A nanobody against an actinomycete RICIN domain-containing protein

The starting design was a nanobody (VHH) of 122 residues: QVQLVESGGGSVQAGGSLRLSCAASGSTFSENVFGWYRQAPGKQRELVAAIDIYGDTKYADFVKGRFTISRDNAKNTVYLQMNSLKPEDTAVYYCKAIDVYGRTAEGPGLYWGQGTQVTVSS

Its target was a RICIN domain-containing protein from Actinomycetes, or possibly one domain of it: MAAGVLVYSHASGGRCVDIVGDKGKDGSPLEIWDCNGHNWQKWDFRSDGTARSMGLCMDIAWASTENGAVIQLAKCNGGWAQKFKVNSSHDLVNTAIGKCVDVKDTGTANGTRLQLWTCNGQDNQKWSKR

The two are predicted to dock like this:
């Protein structure tokens, strides 16, 4: 089993951050899915501010700063769009712009995509590591 | 500071072509994501095309294969080749740069050009 933590939603179902397609592929969107402990659900939060899975980084697609921007897996490039942490308020925050990783449309179902959104304190923006 | 200067706008008959240029100065060009946006009178600014630091591209649905974004790192210039122009493409076209590594006190480095007018007559 690869190193890393599961990142689970506080919303109903407690589902984990998951890589669509279950592969370490550049450009893969992120979703929530039932926690299964496989490598595509394991995240290594590094001291350089990146969150890594399968050798790639959590990333805001196109370096967008807008609400609704896609959260994806991408080649690590050291850029600000790849700087994430889970803070003491349980927000999964891009630290450069202060916006949150959000489960789209407050969904709770397997396969619901993740997006960038203004932090609003709702359960679909609250995450914990295990 | 990054400065962006658009050129290549003008008037053209429907069906014609234009090539817009966006010359960038004052930064490491290869470290920016670039986009072309447009704004017609009374409308919101909308994405036309974008190109990332790796050269991958995306286009708005209305482009339908008519426009091509490209970058020339040797000339620090981004282009928008616009073919099969329609009167509805009439707008001011803006170049935008997002510095992937740059951060300001207010966030990442975002830069806009002044815009270049494109007018397509029927």
């Amino acid at each position: 089993m690869a190193a890393g933590v599961l990142v689970y939603s506080h919303a109903s179902g407690g589902r984990c951050v998951d890589i669509v397609g279950d592969k370490g592929k550049d450009g893969s969107p992120l979703e929530i899915w039932d926690c299964n402990g496989h490598n595509w659900q394991k995240w290594d939060f590094r001291s350089d501010g990146t969150a890594r899975s399968m050798g790639l980084c959590m990333d805001i697609a196109w370096a967008s700063t807008e609400n609704g921007a896609v959260i994806q897996l991408a080649k690590c490039n050291g850029g600000w769009a790849q700087k994430f942490k889970v803070n003491s308020s349980h927000d999964l925050v891009n630290t450069a712009i202060g916006k949150c990783v959000d489960v789209k449309d407050t969904g709770t179902a397997n396969g619901t995509r993740l997006q960038l959104w203004t932090c609003n304190g709702q359960d679909n923006q609250k995450w914990s590591k295990r | 500071q990054v400065q962006l200067v658009e050129s290549g706008g003008g008037s053209v008959q429907a069906g014609g072509s234009l090539r817009l240029s966006c010359a960038a100065s004052g930064s490491t060009f290869s470290e920016n994501v670039f986009g072309w946006y447009r704004q017609a009178p009374g409308k919101q600014r909308e994405l036309v095309a974008a190109i990332d630091i790796y050269g991958d591209t995306k286009y708005a649905d209305f482009v339908k294969g008519r426009f091509t974004i490209s970058r020339d790192n040797a000339k620090n210039t981004v282009y928008l080749q616009m073919n099969s122009l329609k009167p509805e493409d009439t707008a001011v076209y803006y170049c935008k740069a997002i510095d992937v590594y740059g951060r300001t006190a207010e966030g990442p480095g975002l830069y806009w050009g002044q815009g270049t007018q494109v007018t397509v007559s029927s």

All structures and binding outcomes here were computed, and none was measured in an assay. Residues are numbered sequentially along each chain, without an antibody numbering scheme.

The nanobody sat on a group of target loops. From CDR2, A50, D52 and K58 packed against target W62. In CDR3, the backbones of D99 and V100 hydrogen-bonded to target W80, while I98 lay against target A63 and W80, and P108 against W80 and I97. Binder Y101 covered target G78 and G79 and hydrogen-bonded to the backbone of N77, and binder R103 rested on target A96. Every substitution was made in the binder, on the best design so far, called the working design.

Trial 1 combined V100→R and R103→S in CDR3, and binding was predicted to be weaker than that of the working design. V100 had paired its backbone with target W80, and R103 had lain on A96. The variant could not be placed with confidence. A long, charged side chain may have disturbed the backbone pairing, but the two effects could not be separated.

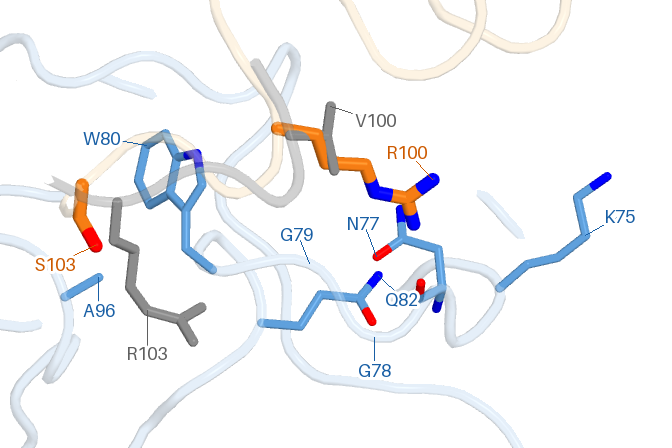
V100→R and R103→S overlaid on the earlier pose near target G79, W80 and A96, with old side chains gray, new ones orange and target residues blue. These views use one predicted model apiece and draw its polar contacts as dashes; the description keeps to bonds found in a majority of the models.

In trial 2, modelling placed L110→I level with the working design, which was retained. This CDR3 leucine only grazed target T65, so an equally large hydrophobic residue plausibly changed little, although the variant's pose was uncertain.

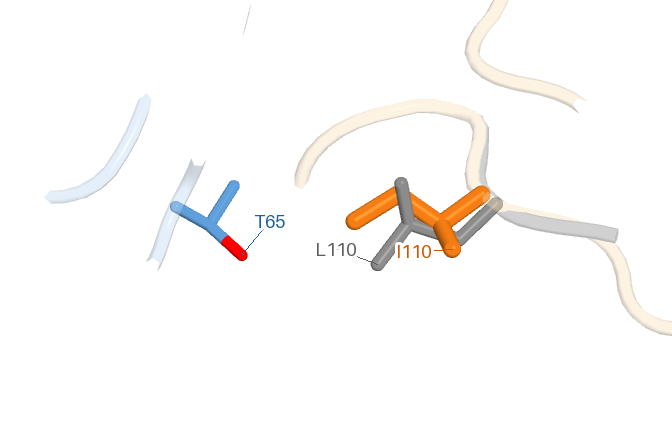
L110→I beside target T65.

Under D52→W, in trial 3, predicted binding was worse. The small CDR2 aspartate had packed against target W62, and no reliable pose emerged with tryptophan. Two indole rings can stack well, but there may have been too little room for a second one here.

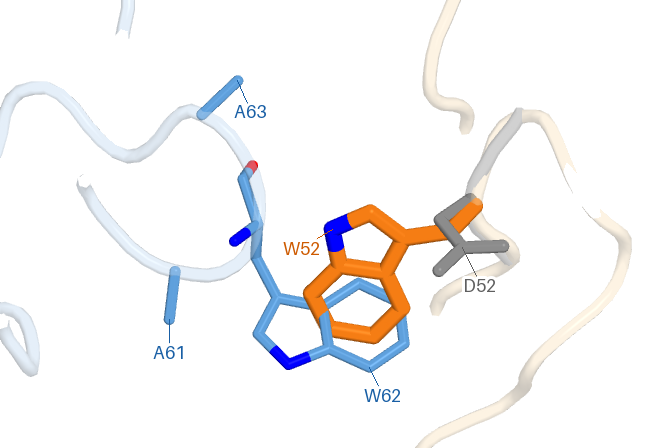
D52→W overlaid on the earlier pose, with target A61, W62 and A63.

Trial 4, L110→Y, was predicted to disfavor complex formation. Leucine had only brushed target T65, and the tyrosine variant had no dependable placement. Since isoleucine had been tolerated, the larger ring or its hydroxyl may have fitted this edge poorly.

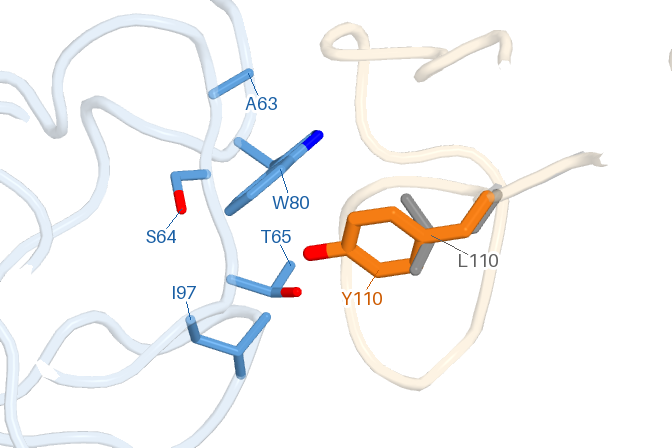
L110→Y overlaid on the earlier pose, with target T65, W80 and I97.

Trial 5 assessed Y101→F in CDR3, and its computed binding was weaker than the working design's. Tyrosine had lain over target G78 and G79 and hydrogen-bonded to the N77 backbone. Phenylalanine keeps the ring but lacks the hydroxyl, so losing that bond may have mattered in this background, though no trustworthy pose was available to confirm it.

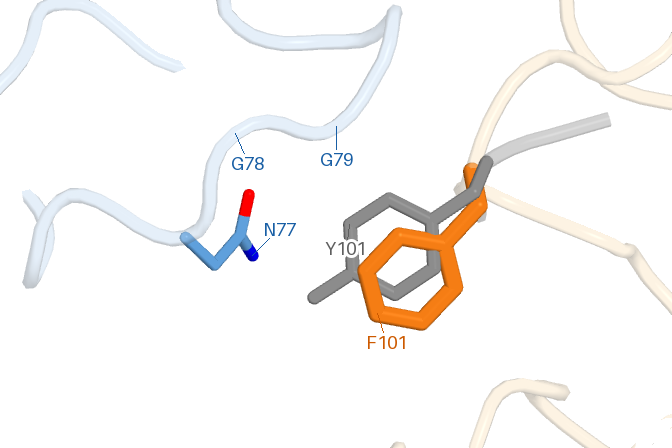
Y101→F overlaid on the earlier pose, with target N77, G78 and G79.

In trial 6, the prediction put K58→G with P108→R below the working design. K58 in CDR2 had packed on target W62, and P108 in CDR3 on W80 and I97. The new pose was unresolved. Glycine removes the hydrocarbon chain that lysine can lay along a ring, and arginine brings charge to a nonpolar patch, so either could have been responsible.

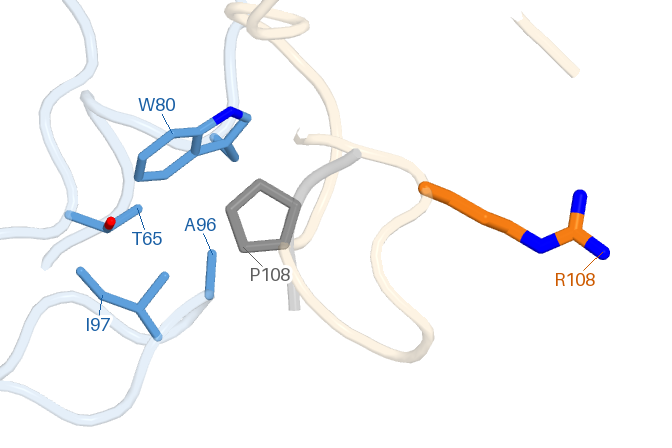
P108→R overlaid on the earlier pose, with target T65, W80, A96 and I97.

With P108→A alone, in trial 7, modelled binding was worse, and the pose was again uncertain. Alanine offers target W80 and I97 less surface than proline and leaves the backbone freer. The proline ring may therefore have served both to pack and to hold CDR3 in shape.

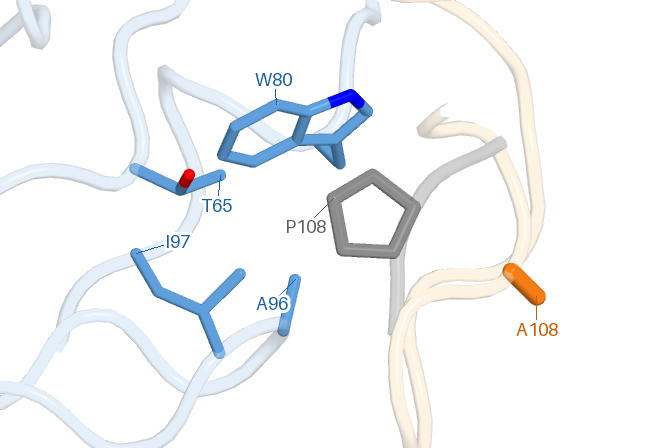
P108→A near target T65, W80, A96 and I97.

Trial 8 paired I53→N with Y54→W in CDR2, which was expected to disfavor the complex. Both original residues had only skimmed target N77, and Y54 also K75. No convincing pose was found, and such faint contacts did not explain the decline.

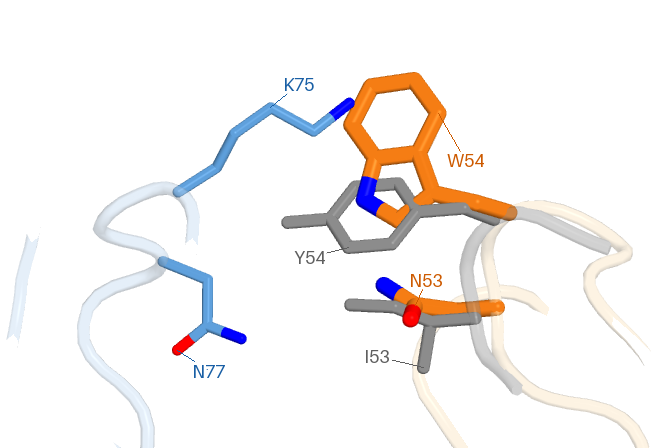
I53→N and Y54→W overlaid on the earlier pose, with target K75 and N77.

The variant in trial 9 was A50→S, whose predicted binding was weaker than the working design's. The CDR2 alanine had set its methyl against target W62, whereas the serine variant could not be positioned reliably. A hydroxyl is costly to bury without a hydrogen-bond partner, which suggested that this spot preferred a nonpolar group.

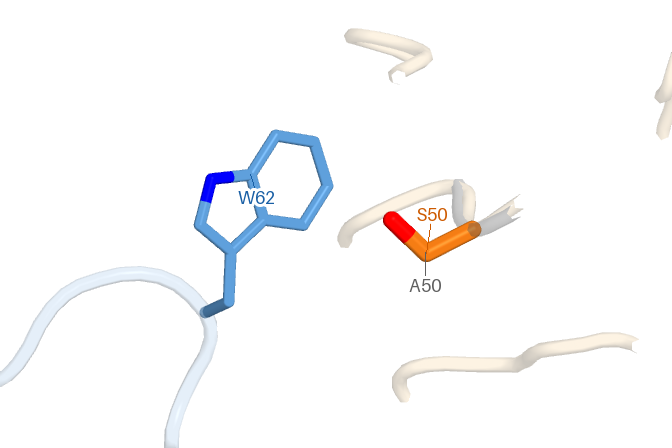
A50→S overlaid on the earlier pose beside target W62.

In trial 10, modelling placed D52→N with Y101→F above the working design, and both were carried forward. N52 packed on target W62 as aspartate had. F101 still covered G78 and G79, whose lack of side chains lets a ring lie close, but the hydrogen bond to N77 was gone. Because Y101→F alone had done worse, D52→N appeared to make the difference, perhaps by removing a negative charge beside the indole without adding bulk. It was never tried alone, so the two may have depended on each other.

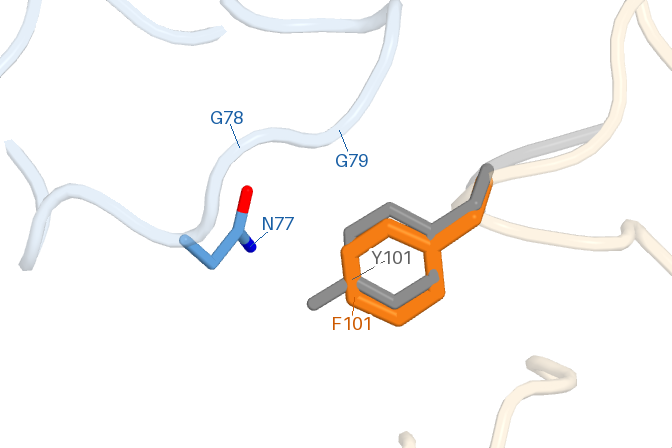
Y101→F with target N77, G78 and G79.

Under A50→L, in trial 11, computed binding was better, and the leucine joined the working design. Like alanine, it packed on target W62. Its larger hydrophobic side chain probably covered more of the ring, a reading consistent with the poorer result for serine.

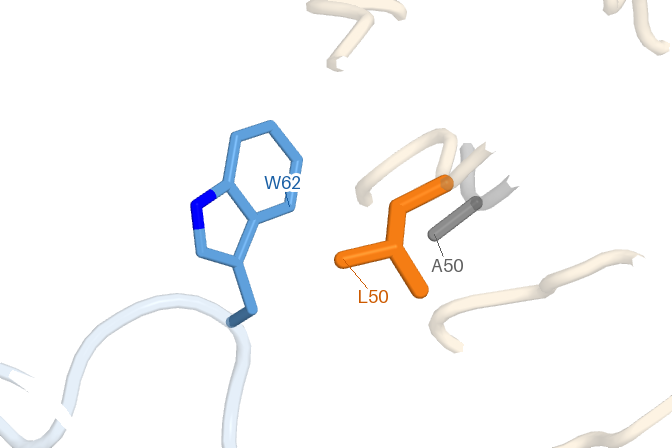
A50→L beside target W62.

Trial 12, I53→L, was predicted to disfavor complex formation. Isoleucine had made marginal contact with target N77, and leucine held no persistent contact at all. So small a loss hardly explained the result; the branching close to the backbone in isoleucine may have helped shape CDR2.

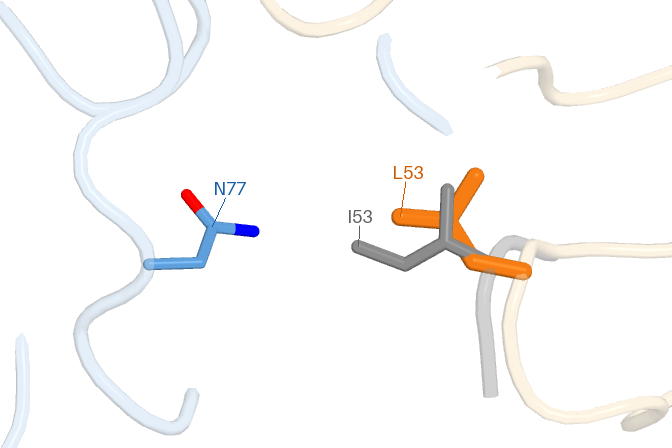
I53→L near target N77.

Trial 13 examined I98→V with P108→R, both in CDR3, and predicted binding was far weaker than the working design's. I98 had been packing on target A63, and P108 on W80 and I97. The variant had no credible pose. Valine shortens one nonpolar contact while arginine replaces another with a charged group. Every variant lacking P108 had fared worse, but the blame within this pair could not be apportioned.

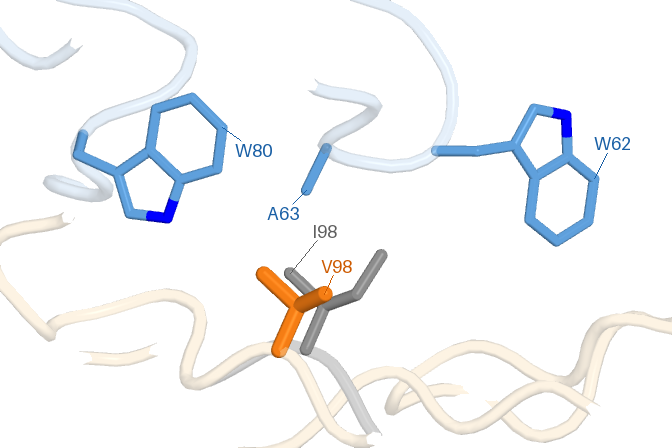
I98→V with target W62, A63 and W80.

Trial 14 returned to L110→I, and the prediction again put it level with the working design, so leucine stayed. By now L110 packed on target T65, and isoleucine did the same, suggesting that either could meet the threonine's methyl group. Elsewhere, binder R103 lost its packing on target A96 with no evident net cost.

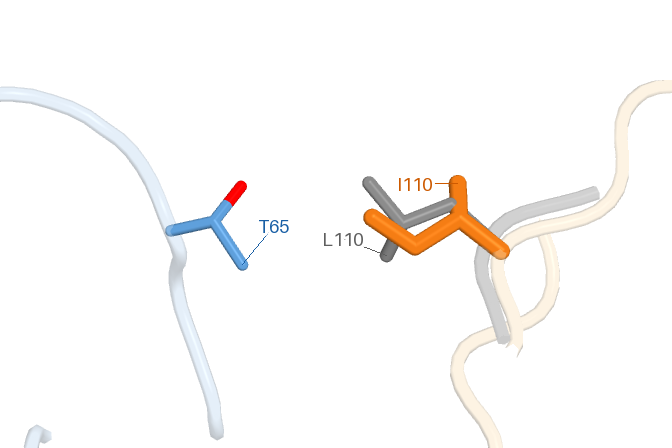
L110→I against target T65.

With T57→P, in trial 15, modelled binding was far worse. This CDR2 threonine had scarcely reached target W62, so its own contact did not account for the drop, and the variant's placement was uncertain. Proline restricts the backbone and removes an amide hydrogen, which may have distorted the stretch that presents binder K58 to W62.

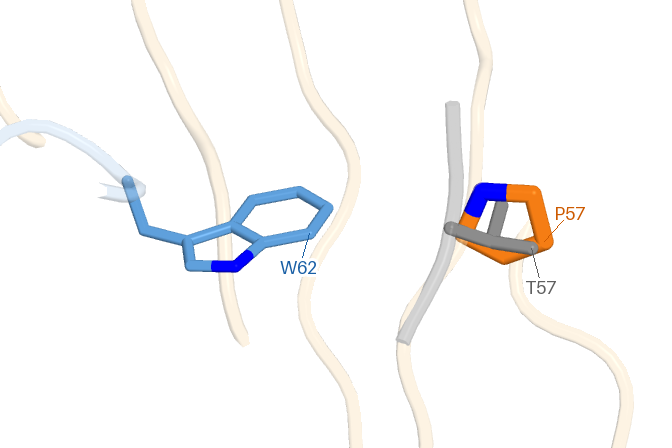
T57→P overlaid on the earlier pose near target W62.

Trial 16, L50→E with D99→G, was predicted to disfavor the complex strongly, and yielded no reliable pose. L50 had packed on target W62, and the D99 backbone had hydrogen-bonded to W80. Glutamate would put a charge where even serine had done poorly. Glycine can still make backbone bonds but might loosen CDR3. Either or both could have caused the loss.

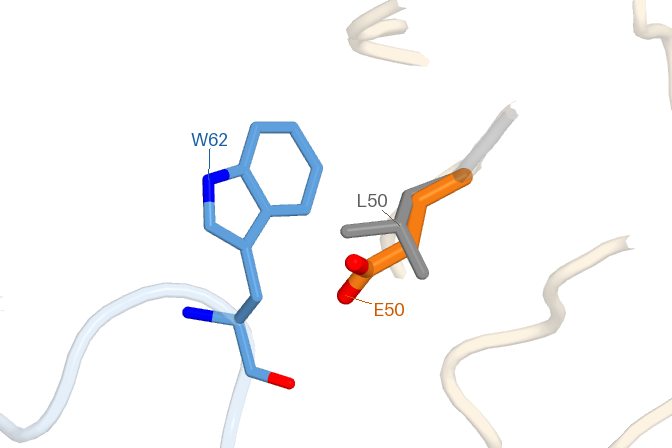
L50→E overlaid on the earlier pose beside target W62.

Trial 17 assessed R103→V in CDR3, whose predicted binding was stronger than the working design's, and it was adopted. Arginine had by then been packing on target W80 and A96 and hydrogen-bonding to the A96 backbone. Valine kept only the W80 packing, so the design improved despite giving up contacts. A compact hydrophobic residue may have suited the indole better than a flexible, charged one that is costly to immobilize and strip of water.

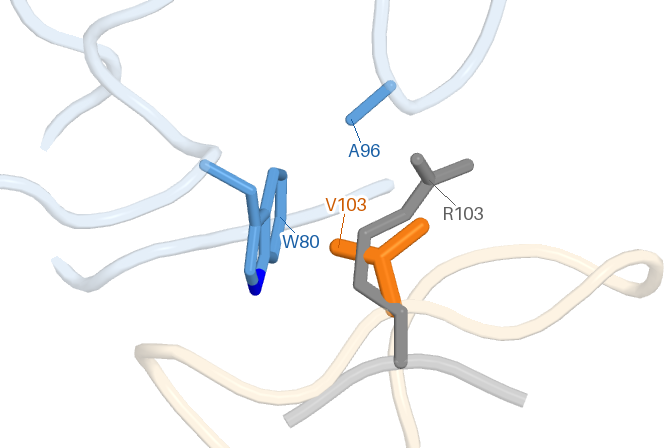
R103→V with target W80 and A96.

In trial 18, the prediction placed A105→P level with the working design, and it was not taken up. Neither residue kept a lasting contact with the target, and this part of CDR3 apparently accommodated proline's rigidity.

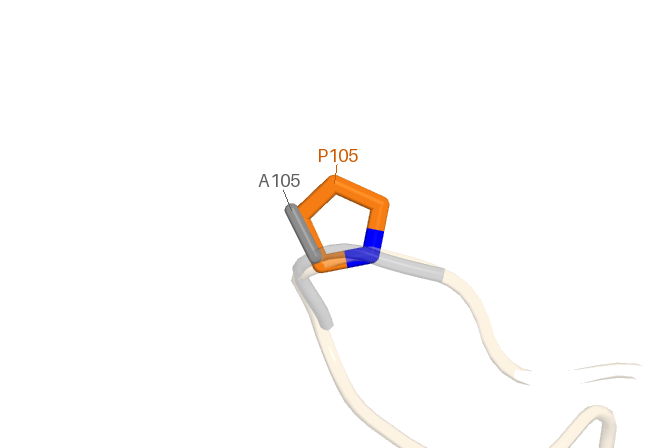
A105→P, with no target residue close enough to be drawn.

The best design overall came from trial 17 and carried A50→L, D52→N, Y101→F and R103→V. Its predicted binding was far better than that of the starting design, and its interface was modelled with moderate confidence.

Its sequence was: QVQLVESGGGSVQAGGSLRLSCAASGSTFSENVFGWYRQAPGKQRELVALINIYGDTKYADFVKGRFTISRDNAKNTVYLQMNSLKPEDTAVYYCKAIDVFGVTAEGPGLYWGQGTQVTVSS

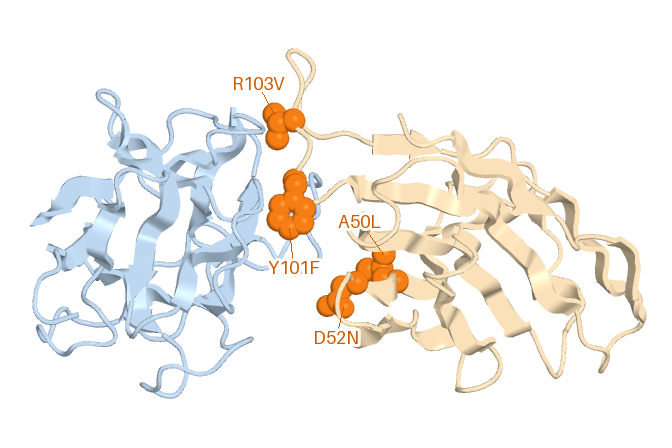
The final complex, with the target pale blue, the binder pale orange and the side chains that differ from the start as orange spheres.

The predictions favored a binder built around the target's two tryptophans, W62 and W80. Against W62, they preferred a hydrophobic leucine at binder position 50 and, in combination with F101, a small neutral asparagine at 52, with K58 packing alongside. At W80, the backbones of binder D99 and V100 supplied hydrogen bonds, while a compact valine at 103 and the proline at 108 provided nonpolar packing, the latter also reaching target I97.

Around that core, binder I98 met target A63, an aromatic ring at 101 covered target G78 and G79, and binder Y54 lay on target K75. Leucine and isoleucine served about equally at 110, beside target T65. Position 53 did best as isoleucine, and 105 tolerated proline.

The predictions argued against serine at 50, bulky aromatics at 52 or 110, proline at 57 and replacing P108. Charged substitutions at 50, 100 and 108 also appeared in poorer variants, though always alongside another change. Overall, they favored well-sized, uncharged side chains against the two indoles, even where that meant giving up a side-chain hydrogen bond, with the backbone bonds to W80 left intact.